# Designing a nanobody against a phage-related protein

The target is a phage-related protein, possibly a single domain of it.

Target sequence: MKMPKPVEFRGSALDDLRSFPSDARREAGHQIDQVQNGHEPADWKPMPTVGKGVREIRIRDAGDAFRVIYVAKLGDTVYILHCFQKKTQKTAKGDLHLAEQRYRDLLKELGR

Starting nanobody, numbered sequentially along the chain: QVQLVESGGGLVQPGGSLRLSCAASGFAFRDYAMSWVRQAPGEGFEWVSSINIFGYASDGDSAKGRFTTSRDDAKNTLYLQMSNLQPEDTGVYYCATNLGLRGLANLQSWGQGTQVTVSS

Predicted structure:
């Protein structure tokens, strides 16, 4: 049996995800489970402005848009960098900056 | 001390329904993935389902389309809603904590089980 990758939440990402409305949280849990098992999320895009290999999972719930920014190519672990509700069609500068900061901190921690 | 107590089993006719509960205590239930596992008479253990801390359930082949796994973190309770039960579903059903993996791997603490019997 193939073992799924462990998941690690950076900074406040776990608390932020837990604050999603229940259906959005469950769907994020579904998509993270897919990534842990080596599959791609149902709806995602690359986030090169945040870092190499970084992706954004896209979740809709009751007309609201939610995002989970992650990277899975740095080793055996899925790293969840930032989870947030998207208020406009363009991702807020603060959300991109926070994800980028956590990505850089993660690379330092891993010696990369 | 981790405690897991299953309930809701019983005798049911084929096609019937049962709802199993697993009452958890002695640990932070909301921080653990949970699993349902069953064992038919004279057989090994079979993974039924797992549910992660966000409420997403992964089903084994026997559960797909007929069983629904859910959790209520406010009540520290795991549920298994079973429908369209058949004699092959007869067995002892256990709940267990797990490390978020599917199947039987890395199950840590187990309950004592509840008997489900499907017979005419």
């Amino acid at each position: 049996m193939k073992m799924p990758k462990p998941v690690e939440f950076r900074g406040s990402a776990l608390d932020d995800l837990r604050s999603f409305p229940s259906d959005a949280r469950r769907e994020a849990g579904h998509q993270i489970d897919q990534v842990q098992n080596g599959h791609e999320p149902a709806d995602w895009k690359p986030m090169p402005t945040v870092g190499k290999g970084v992706r954004e999972i896209r979740i809709r719930d009751a007309g609201d848009a939610f995002r989970v920014i992650y990277v899975a190519k740095l080793g055996d672990t899925v790293y969840i960098l930032h989870c947030f509700q998207k208020k406009t069609q363009k991702t807020a500068k603060g959300d991109l900056h926070l994800a980028e900061q956590r990505y850089r901190d993660l690379l330092k921690e891993l010696g990369r | 001390q981790v405690q897991l107590v299953e309930s809701g089993g019983g005798l049911v006719q084929p096609g019937g329904s049962l709802r199993l509960s697993c009452a958890a205590s002695g640990f932070a239930f909301r921080d653990y993935a949970m699993s349902w596992v069953r064992q038919a008479p004279g057989e090994g253990f079979e993974w039924v389902s797992s549910i992660n801390i966000f409420g997403y359930a992964s089903d084994g082949d026997s559960a797909k389309g007929r069983f629904t796994t859910s959790r209520d973190d406010a009540k520290n309770t795991l549920y298994l809603q079973m429908s369209n039960l058949q004699p092959e579903d007869t067995g002892v059903y256990y709940c267990a904590t797990n490390l978020g993996l599917r199947g039987l791997a890395n199950l840590q603490s187990w309950g004592q089980g509840t008997q489900v019997t499907v017979s005419s």

All structures and binding outcomes here come from computation rather than measurement.

## 1. D31N and N98S

The binder's Asp31, in CDR1, forms a salt bridge with Arg18 on a target helix, while Asn98 in CDR3 has no stable contact. With D31N and N98S, predicted affinity is essentially unchanged, so the starting design remains the parent. Asn31 hydrogen-bonds to Arg18, and Ser98 finds no lasting partner. A neutral amide seems able to stand in for the carboxylate.

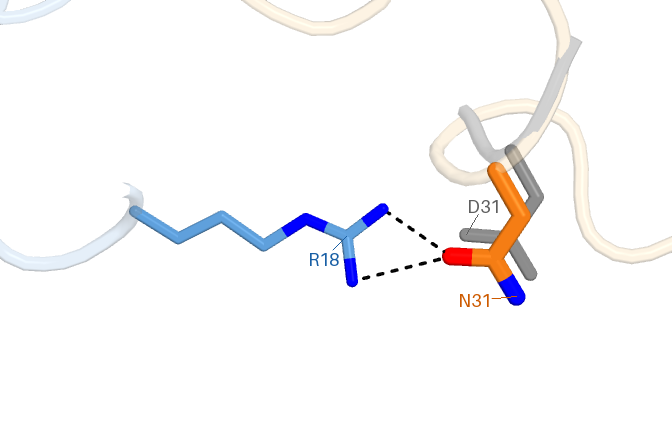
D31N beside target Arg18, with the old side chain gray, the new one orange and target residues blue. In every panel, a dashed line is a polar contact in that particular model; the text goes by what most predictions agree on, which may be fewer bonds.

## 2. D31N and G55D

Here D31N, which removes the charge facing target Arg18, is paired with G55D in CDR2, where the glycine just grazes target Arg26. Computed binding goes down, and the pair is dropped. The variant cannot be placed reliably on the target, so there are no contacts to explain the loss.

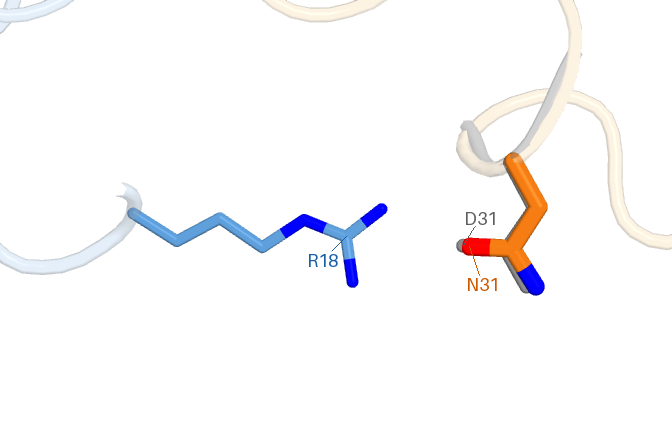
D31N and target Arg18, with the variant overlaid on the parent's pose.

## 3. N52W, F54R and Y56D

These changes all fall in CDR2. The binder's Asn52 hydrogen-bonds to the backbone of target Gly29. Phe54 sits among the target's Phe9, Leu14, Leu17, Arg25 and Gly29, and Tyr56 lies against Gly29, His30 and Asp33.

Predicted affinity decreases sharply and the parent stays. The binding mode becomes uncertain. Plausibly, arginine is ill suited to a largely hydrophobic pocket and aspartate is repelled by Asp33, though the three effects cannot be separated.

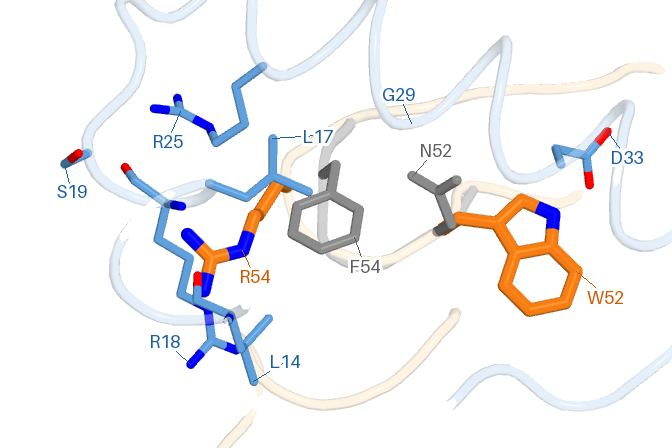
F54R and N52W overlaid on the parent's pose, with target Leu14, Leu17, Arg25, Gly29 and Asp33.

## 4. F54W and Y56S

F54W enlarges the ring that contacts target Phe9, Leu14 and Leu17, while Y56S removes the ring covering Gly29, His30 and Asp33. Computed binding goes down a long way, and neither change is kept. No dependable pose emerges. The pocket may be too tight for an indole, or serine may leave too much helix uncovered: glycine exposes a flat patch that suits an aromatic ring.

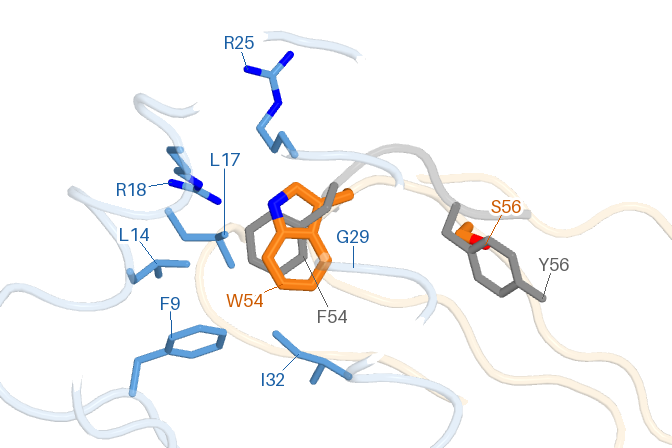
F54W and Y56S with target Phe9, Leu14, Leu17, Arg25 and Gly29.

## 5. S58G and L101F

Both original residues make marginal contacts, Ser58 in CDR2 with target Asp33 and Leu101 in CDR3 with target Pro4. Substituting glycine and phenylalanine decreases predicted affinity, so the parent stands. The variant's placement is doubtful, and losing such light contacts does not readily account for the result.

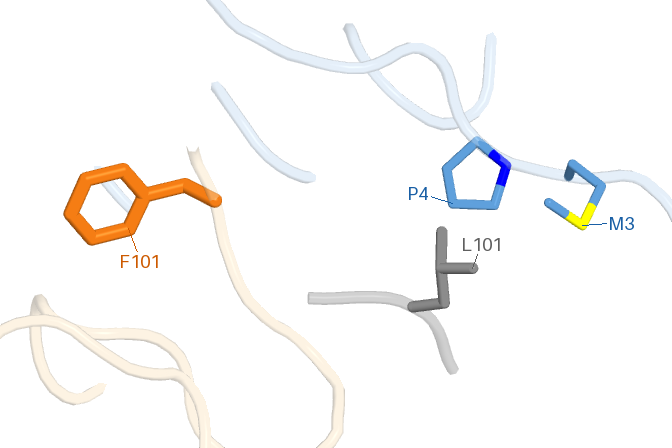
L101F overlaid on the parent's pose, near target Met3 and Pro4.

## 6. R30E and D31Y

The binder's Arg30 holds a positive charge close to target Arg18, the salt-bridge partner of Asp31. R30E reverses that charge, and D31Y brings in an aromatic ring. The result is a steep decrease in predicted affinity, and the variant is discarded. Its pose is unresolved. Glutamate ought to complement Arg18, so suspicion falls on the bulky tyrosine, without proof.

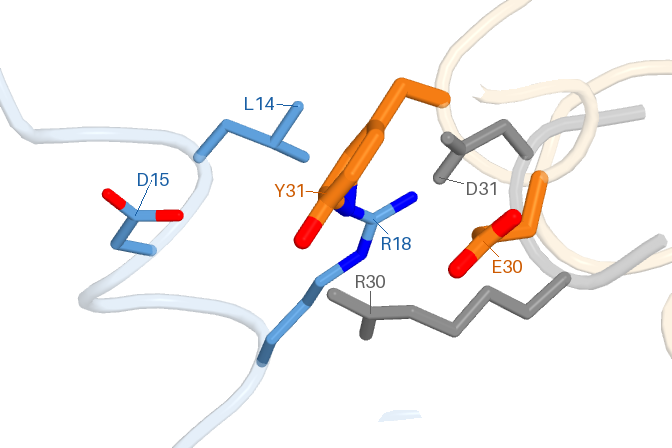
D31Y and R30E with target Leu14, Asp15 and Arg18.

## 7. R30Y, D31Y and L101I

Tyrosines replace both CDR1 residues facing target Arg18, and L101I reshapes the side chain that brushes target Pro4. Computed binding goes down heavily, leaving the parent in place. No trustworthy complex is predicted. D31Y is shared with the previous variant, which suggests that position 31 prefers a compact polar partner for Arg18.

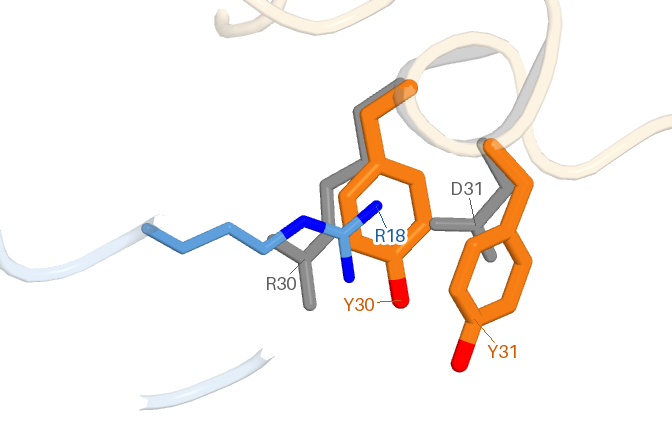
R30Y and D31Y overlaid on the parent's pose, beside target Arg18.

## 8. R30D and R102F

R30D puts an acid where the binder's arginine neighbors target Arg18. R102F replaces the CDR3 arginine that forms a salt bridge with target Asp33. Predicted affinity decreases greatly, and both are set aside. The model cannot settle on a pose. Phenylalanine offers a carboxylate neither charge nor hydrogen bonds, making the lost bridge a likely cause, although R30D may contribute.

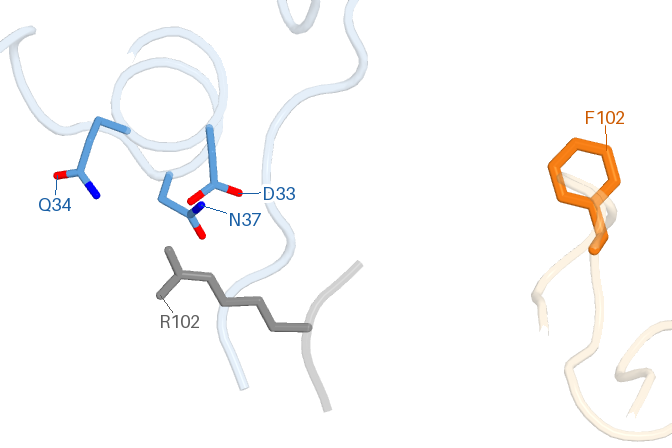
R102F overlaid on the parent's pose, with target Asp33, Gln34 and Asn37.

## 9. R30S and S58V

R30S shortens and neutralizes the side chain near target Arg18, and S58V replaces the serine that skims target Asp33. Computed binding goes up, and this variant becomes the parent. Ser30 makes a backbone hydrogen bond with Arg18, while Val58 has no persistent contact. Relief of the repulsion between two arginines is the natural reading, but an indirect effect of valine remains possible.

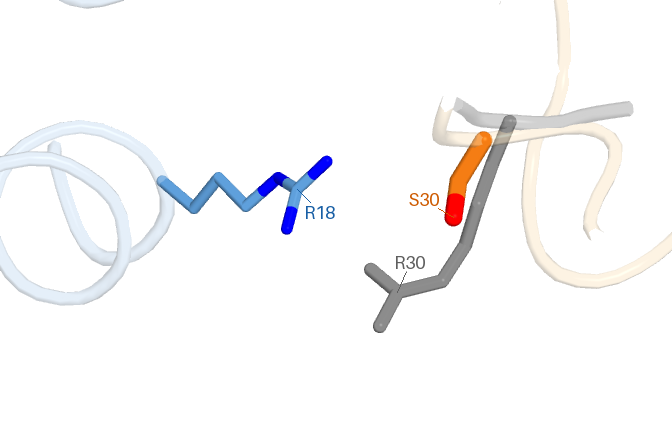
R30S beside target Arg18.

## 10. G55D, A57T and A105E

In the parent, Gly55 only grazes target Arg26, and neither Ala57 in CDR2 nor Ala105 in CDR3 has a regular partner. With the three changes, predicted affinity increases, and all are carried forward.

Asp55 forms a salt bridge with target Arg25 and a backbone hydrogen bond with Arg26. Thr57 stays out of contact, and Glu105 just reaches target Met1. An acid suits this basic stretch of helix and probably helps. Yet G55D also appeared in variant 2, so any benefit seems to depend on the surrounding sequence.

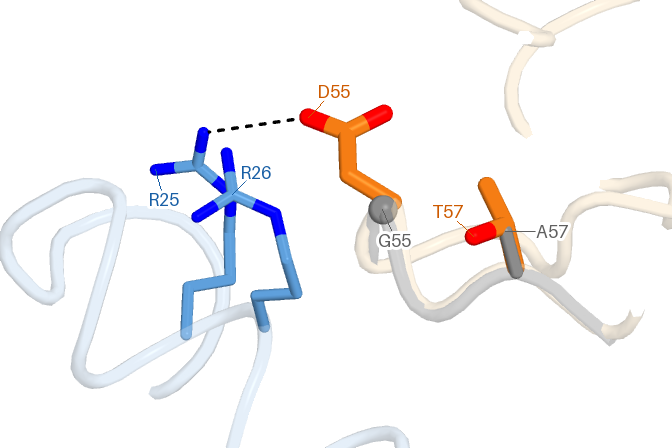
G55D and A57T with target Arg25 and Arg26.

## 11. Y56H and L101M

The binder's Tyr56 covers target Gly29, His30 and Asp33, and in this parent Leu101 also rests against Asp33. Exchanging them for histidine and methionine sends computed binding down sharply, so neither is adopted. His56 meets the same three residues, whereas Met101 hardly reaches Asp33. A smaller, more polar ring and a more flexible chain may fit less snugly, but these modest contact differences do not fully explain so large a loss.

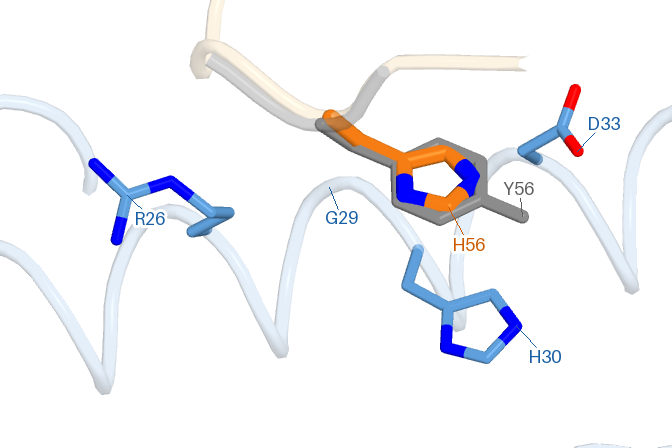
Y56H with target Arg26, Gly29, His30 and Asp33.

## 12. N52W and R102F

Aromatic side chains replace two polar contacts: the hydrogen bond from Asn52 to the backbone of target Gly29, and the salt bridge from Arg102 to target Asp33. Predicted affinity decreases drastically, and the parent is retained. The complex is too uncertain to interpret. Each change has now featured in two large losses, consistent with these polar contacts mattering, though neither has been tested alone.

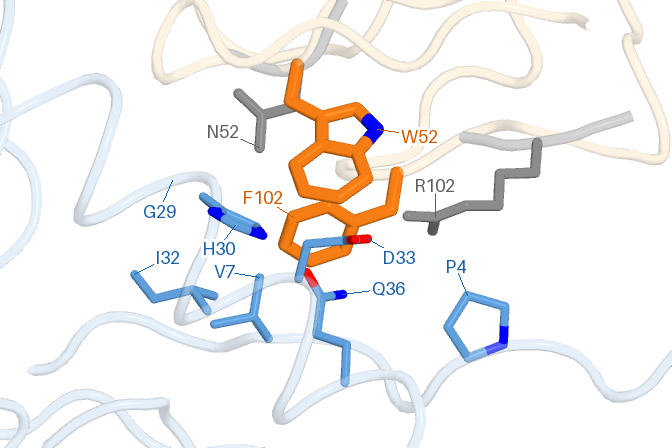
R102F and N52W overlaid on the parent's pose, with target Gly29, His30, Ile32 and Asp33.

## 13. F54Q and Y56L

F54Q puts an amide in place of the ring among target Phe9, Leu14 and Leu17, and Y56L puts an aliphatic chain in place of the ring over Gly29 and His30. Down goes computed binding, by a wide margin, and the variant is abandoned. It has no well-defined pose. Glutamine is probably too polar for the pocket, and leucine lacks a flat face to lay along the helix.

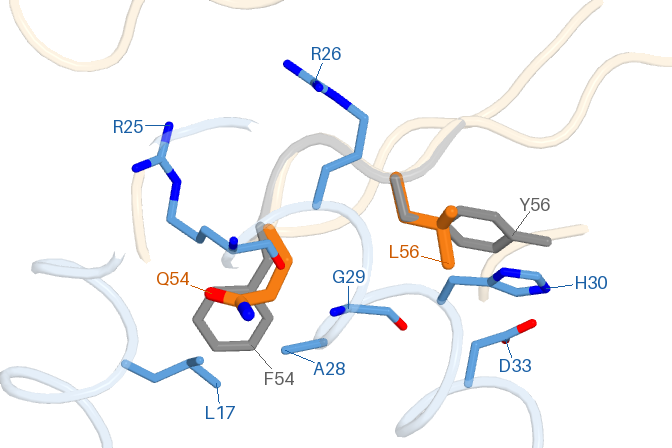
F54Q and Y56L overlaid on the parent's pose, with target Leu17, Arg25, Gly29, His30 and Asp33.

## 14. F54Y and Y56R

F54Y adds a hydroxyl to the ring in the target's hydrophobic pocket, while Y56R offers a positive charge where tyrosine contacts target Asp33. A large decrease in predicted affinity follows, and the parent is unchanged. The docking is again unreliable. Burying a hydroxyl could be costly, or a possible ion pair may be poor compensation for the ring lost at position 56.

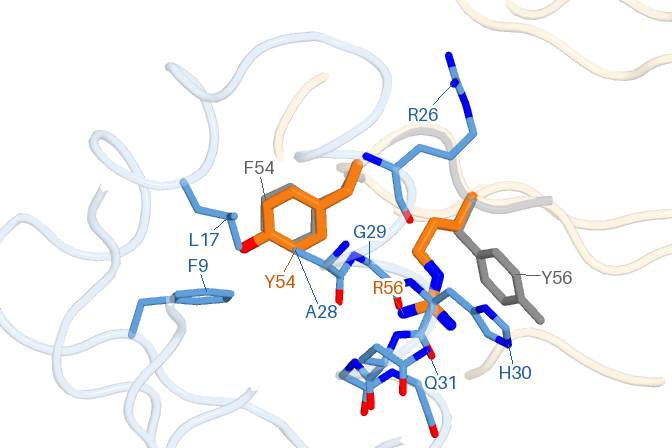
F54Y and Y56R overlaid on the parent's pose, with target Phe9, Leu17, Gly29, His30 and Asp33.

## 15. D31N and N106G

D31N neutralizes the salt-bridge partner of target Arg18, and N106G removes a CDR3 side chain that leans on target Met3. Predicted affinity increases, making this the new parent. Asn31 hydrogen-bonds to Arg18. Gly106 keeps only a faint contact with Met3, and the binder's Glu105 now settles against that methionine. Since D31N made little difference alongside N98S in variant 1, the gain may come from glycine letting CDR3 adjust, though the backgrounds differ.

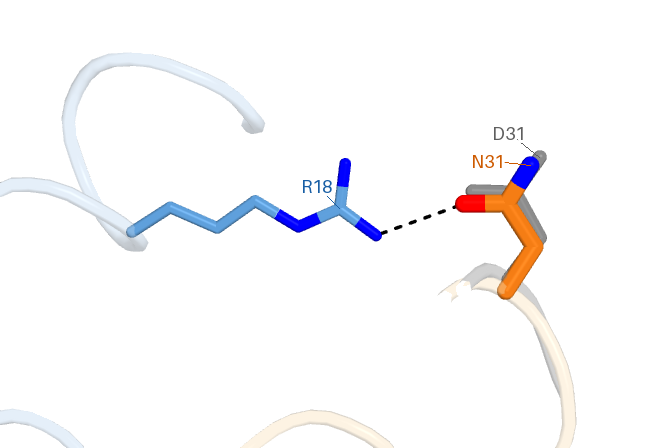
D31N beside target Arg18.

## 16. N52E, G103S and E105L

The binder's Asn52 bonds to the backbone of target Gly29, while Gly103 lightly contacts Met1 and Glu105 rests on Met3 in the target's N-terminal loop. Changing all three makes computed binding go down steeply, and none is kept. No convincing pose is found. Glutamate cannot donate a side-chain hydrogen bond as asparagine can, and it might repel target Asp33; the CDR3 changes could also disturb their loop.

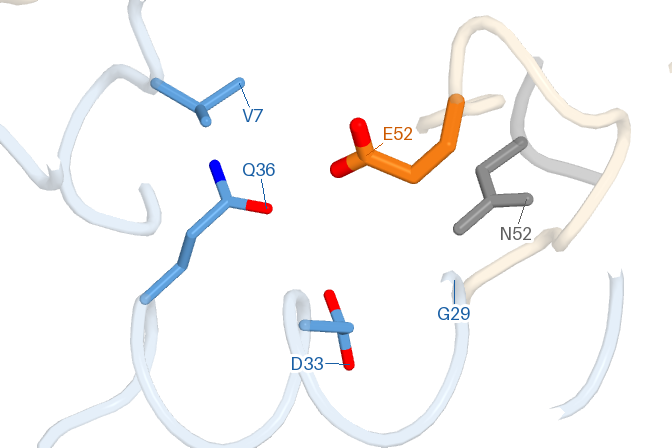
N52E with target Val7, Gly29, Asp33 and Gln36.

## 17. Y56W and G100L

Y56W enlarges the ring over target Gly29, His30 and Asp33, and G100L adds a side chain where CDR3 skims target Met3 and Pro4. Predicted affinity decreases, so the parent is kept. Trp56 preserves the tyrosine's contacts and adds target Arg26, and Leu100 lies against Met3 and Pro4, but the binder's Glu105 loses its contact with Met3. The added bulk may displace CDR3, so that touching more residues yields a poorer fit.

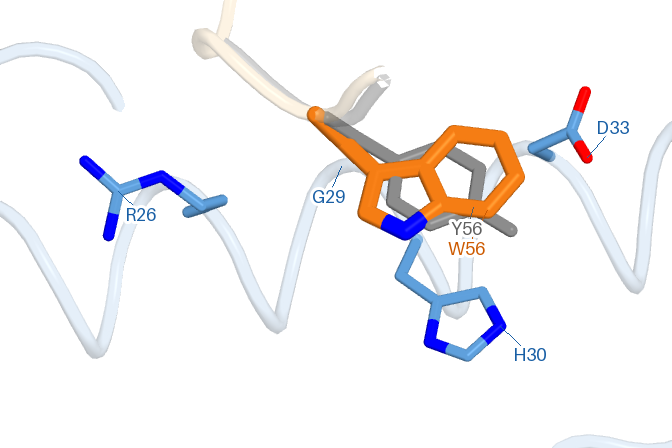
Y56W with target Arg26, Gly29, His30 and Asp33.

## The best design and what the target wants

Variant 15 is best overall, carrying R30S, D31N, G55D, A57T, S58V, A105E and N106G. Its predicted affinity is far above that of the starting design, and its interface is modelled with confidence.

Final sequence: QVQLVESGGGLVQPGGSLRLSCAASGFAFSNYAMSWVRQAPGEGFEWVSSINIFDYTVDGDSAKGRFTTSRDDAKNTLYLQMSNLQPEDTGVYYCATNLGLRGLEGLQSWGQGTQVTVSS

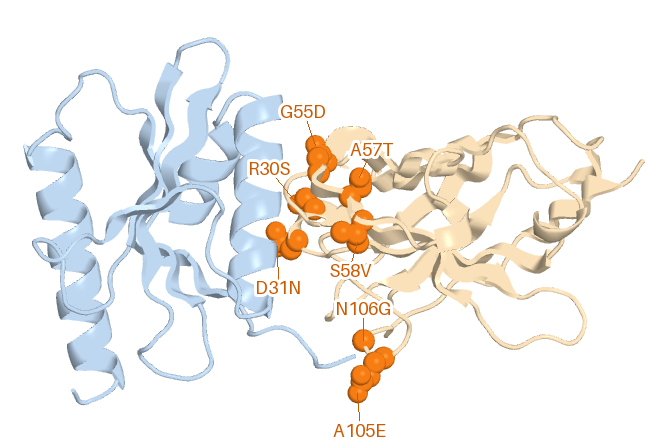
The final complex, with the target pale blue, the binder pale orange and side chains that differ from the start as orange spheres.

The predictions favor keeping the binder's central contacts: Phe54 in the pocket around target Phe9, Leu14 and Leu17, Tyr56 over Gly29 and His30, Asn52 bonded to the Gly29 backbone, and Arg102 paired with Asp33, with Leu101 alongside. Every variant that alters one of these loses computed binding, although always with other changes present.

Around that center, the predictions favor compact polar residues at binder positions 30 and 31 facing target Arg18, and, in this background, an acid at 55 for target Arg25. In CDR3 they favor Glu105 against target Met3, with glycine beside it at 106. They argue against a positive charge at 30, bulky rings at 31 or 52, aromatic replacement of Arg102, and enlarging or adding polarity to the ring at 54.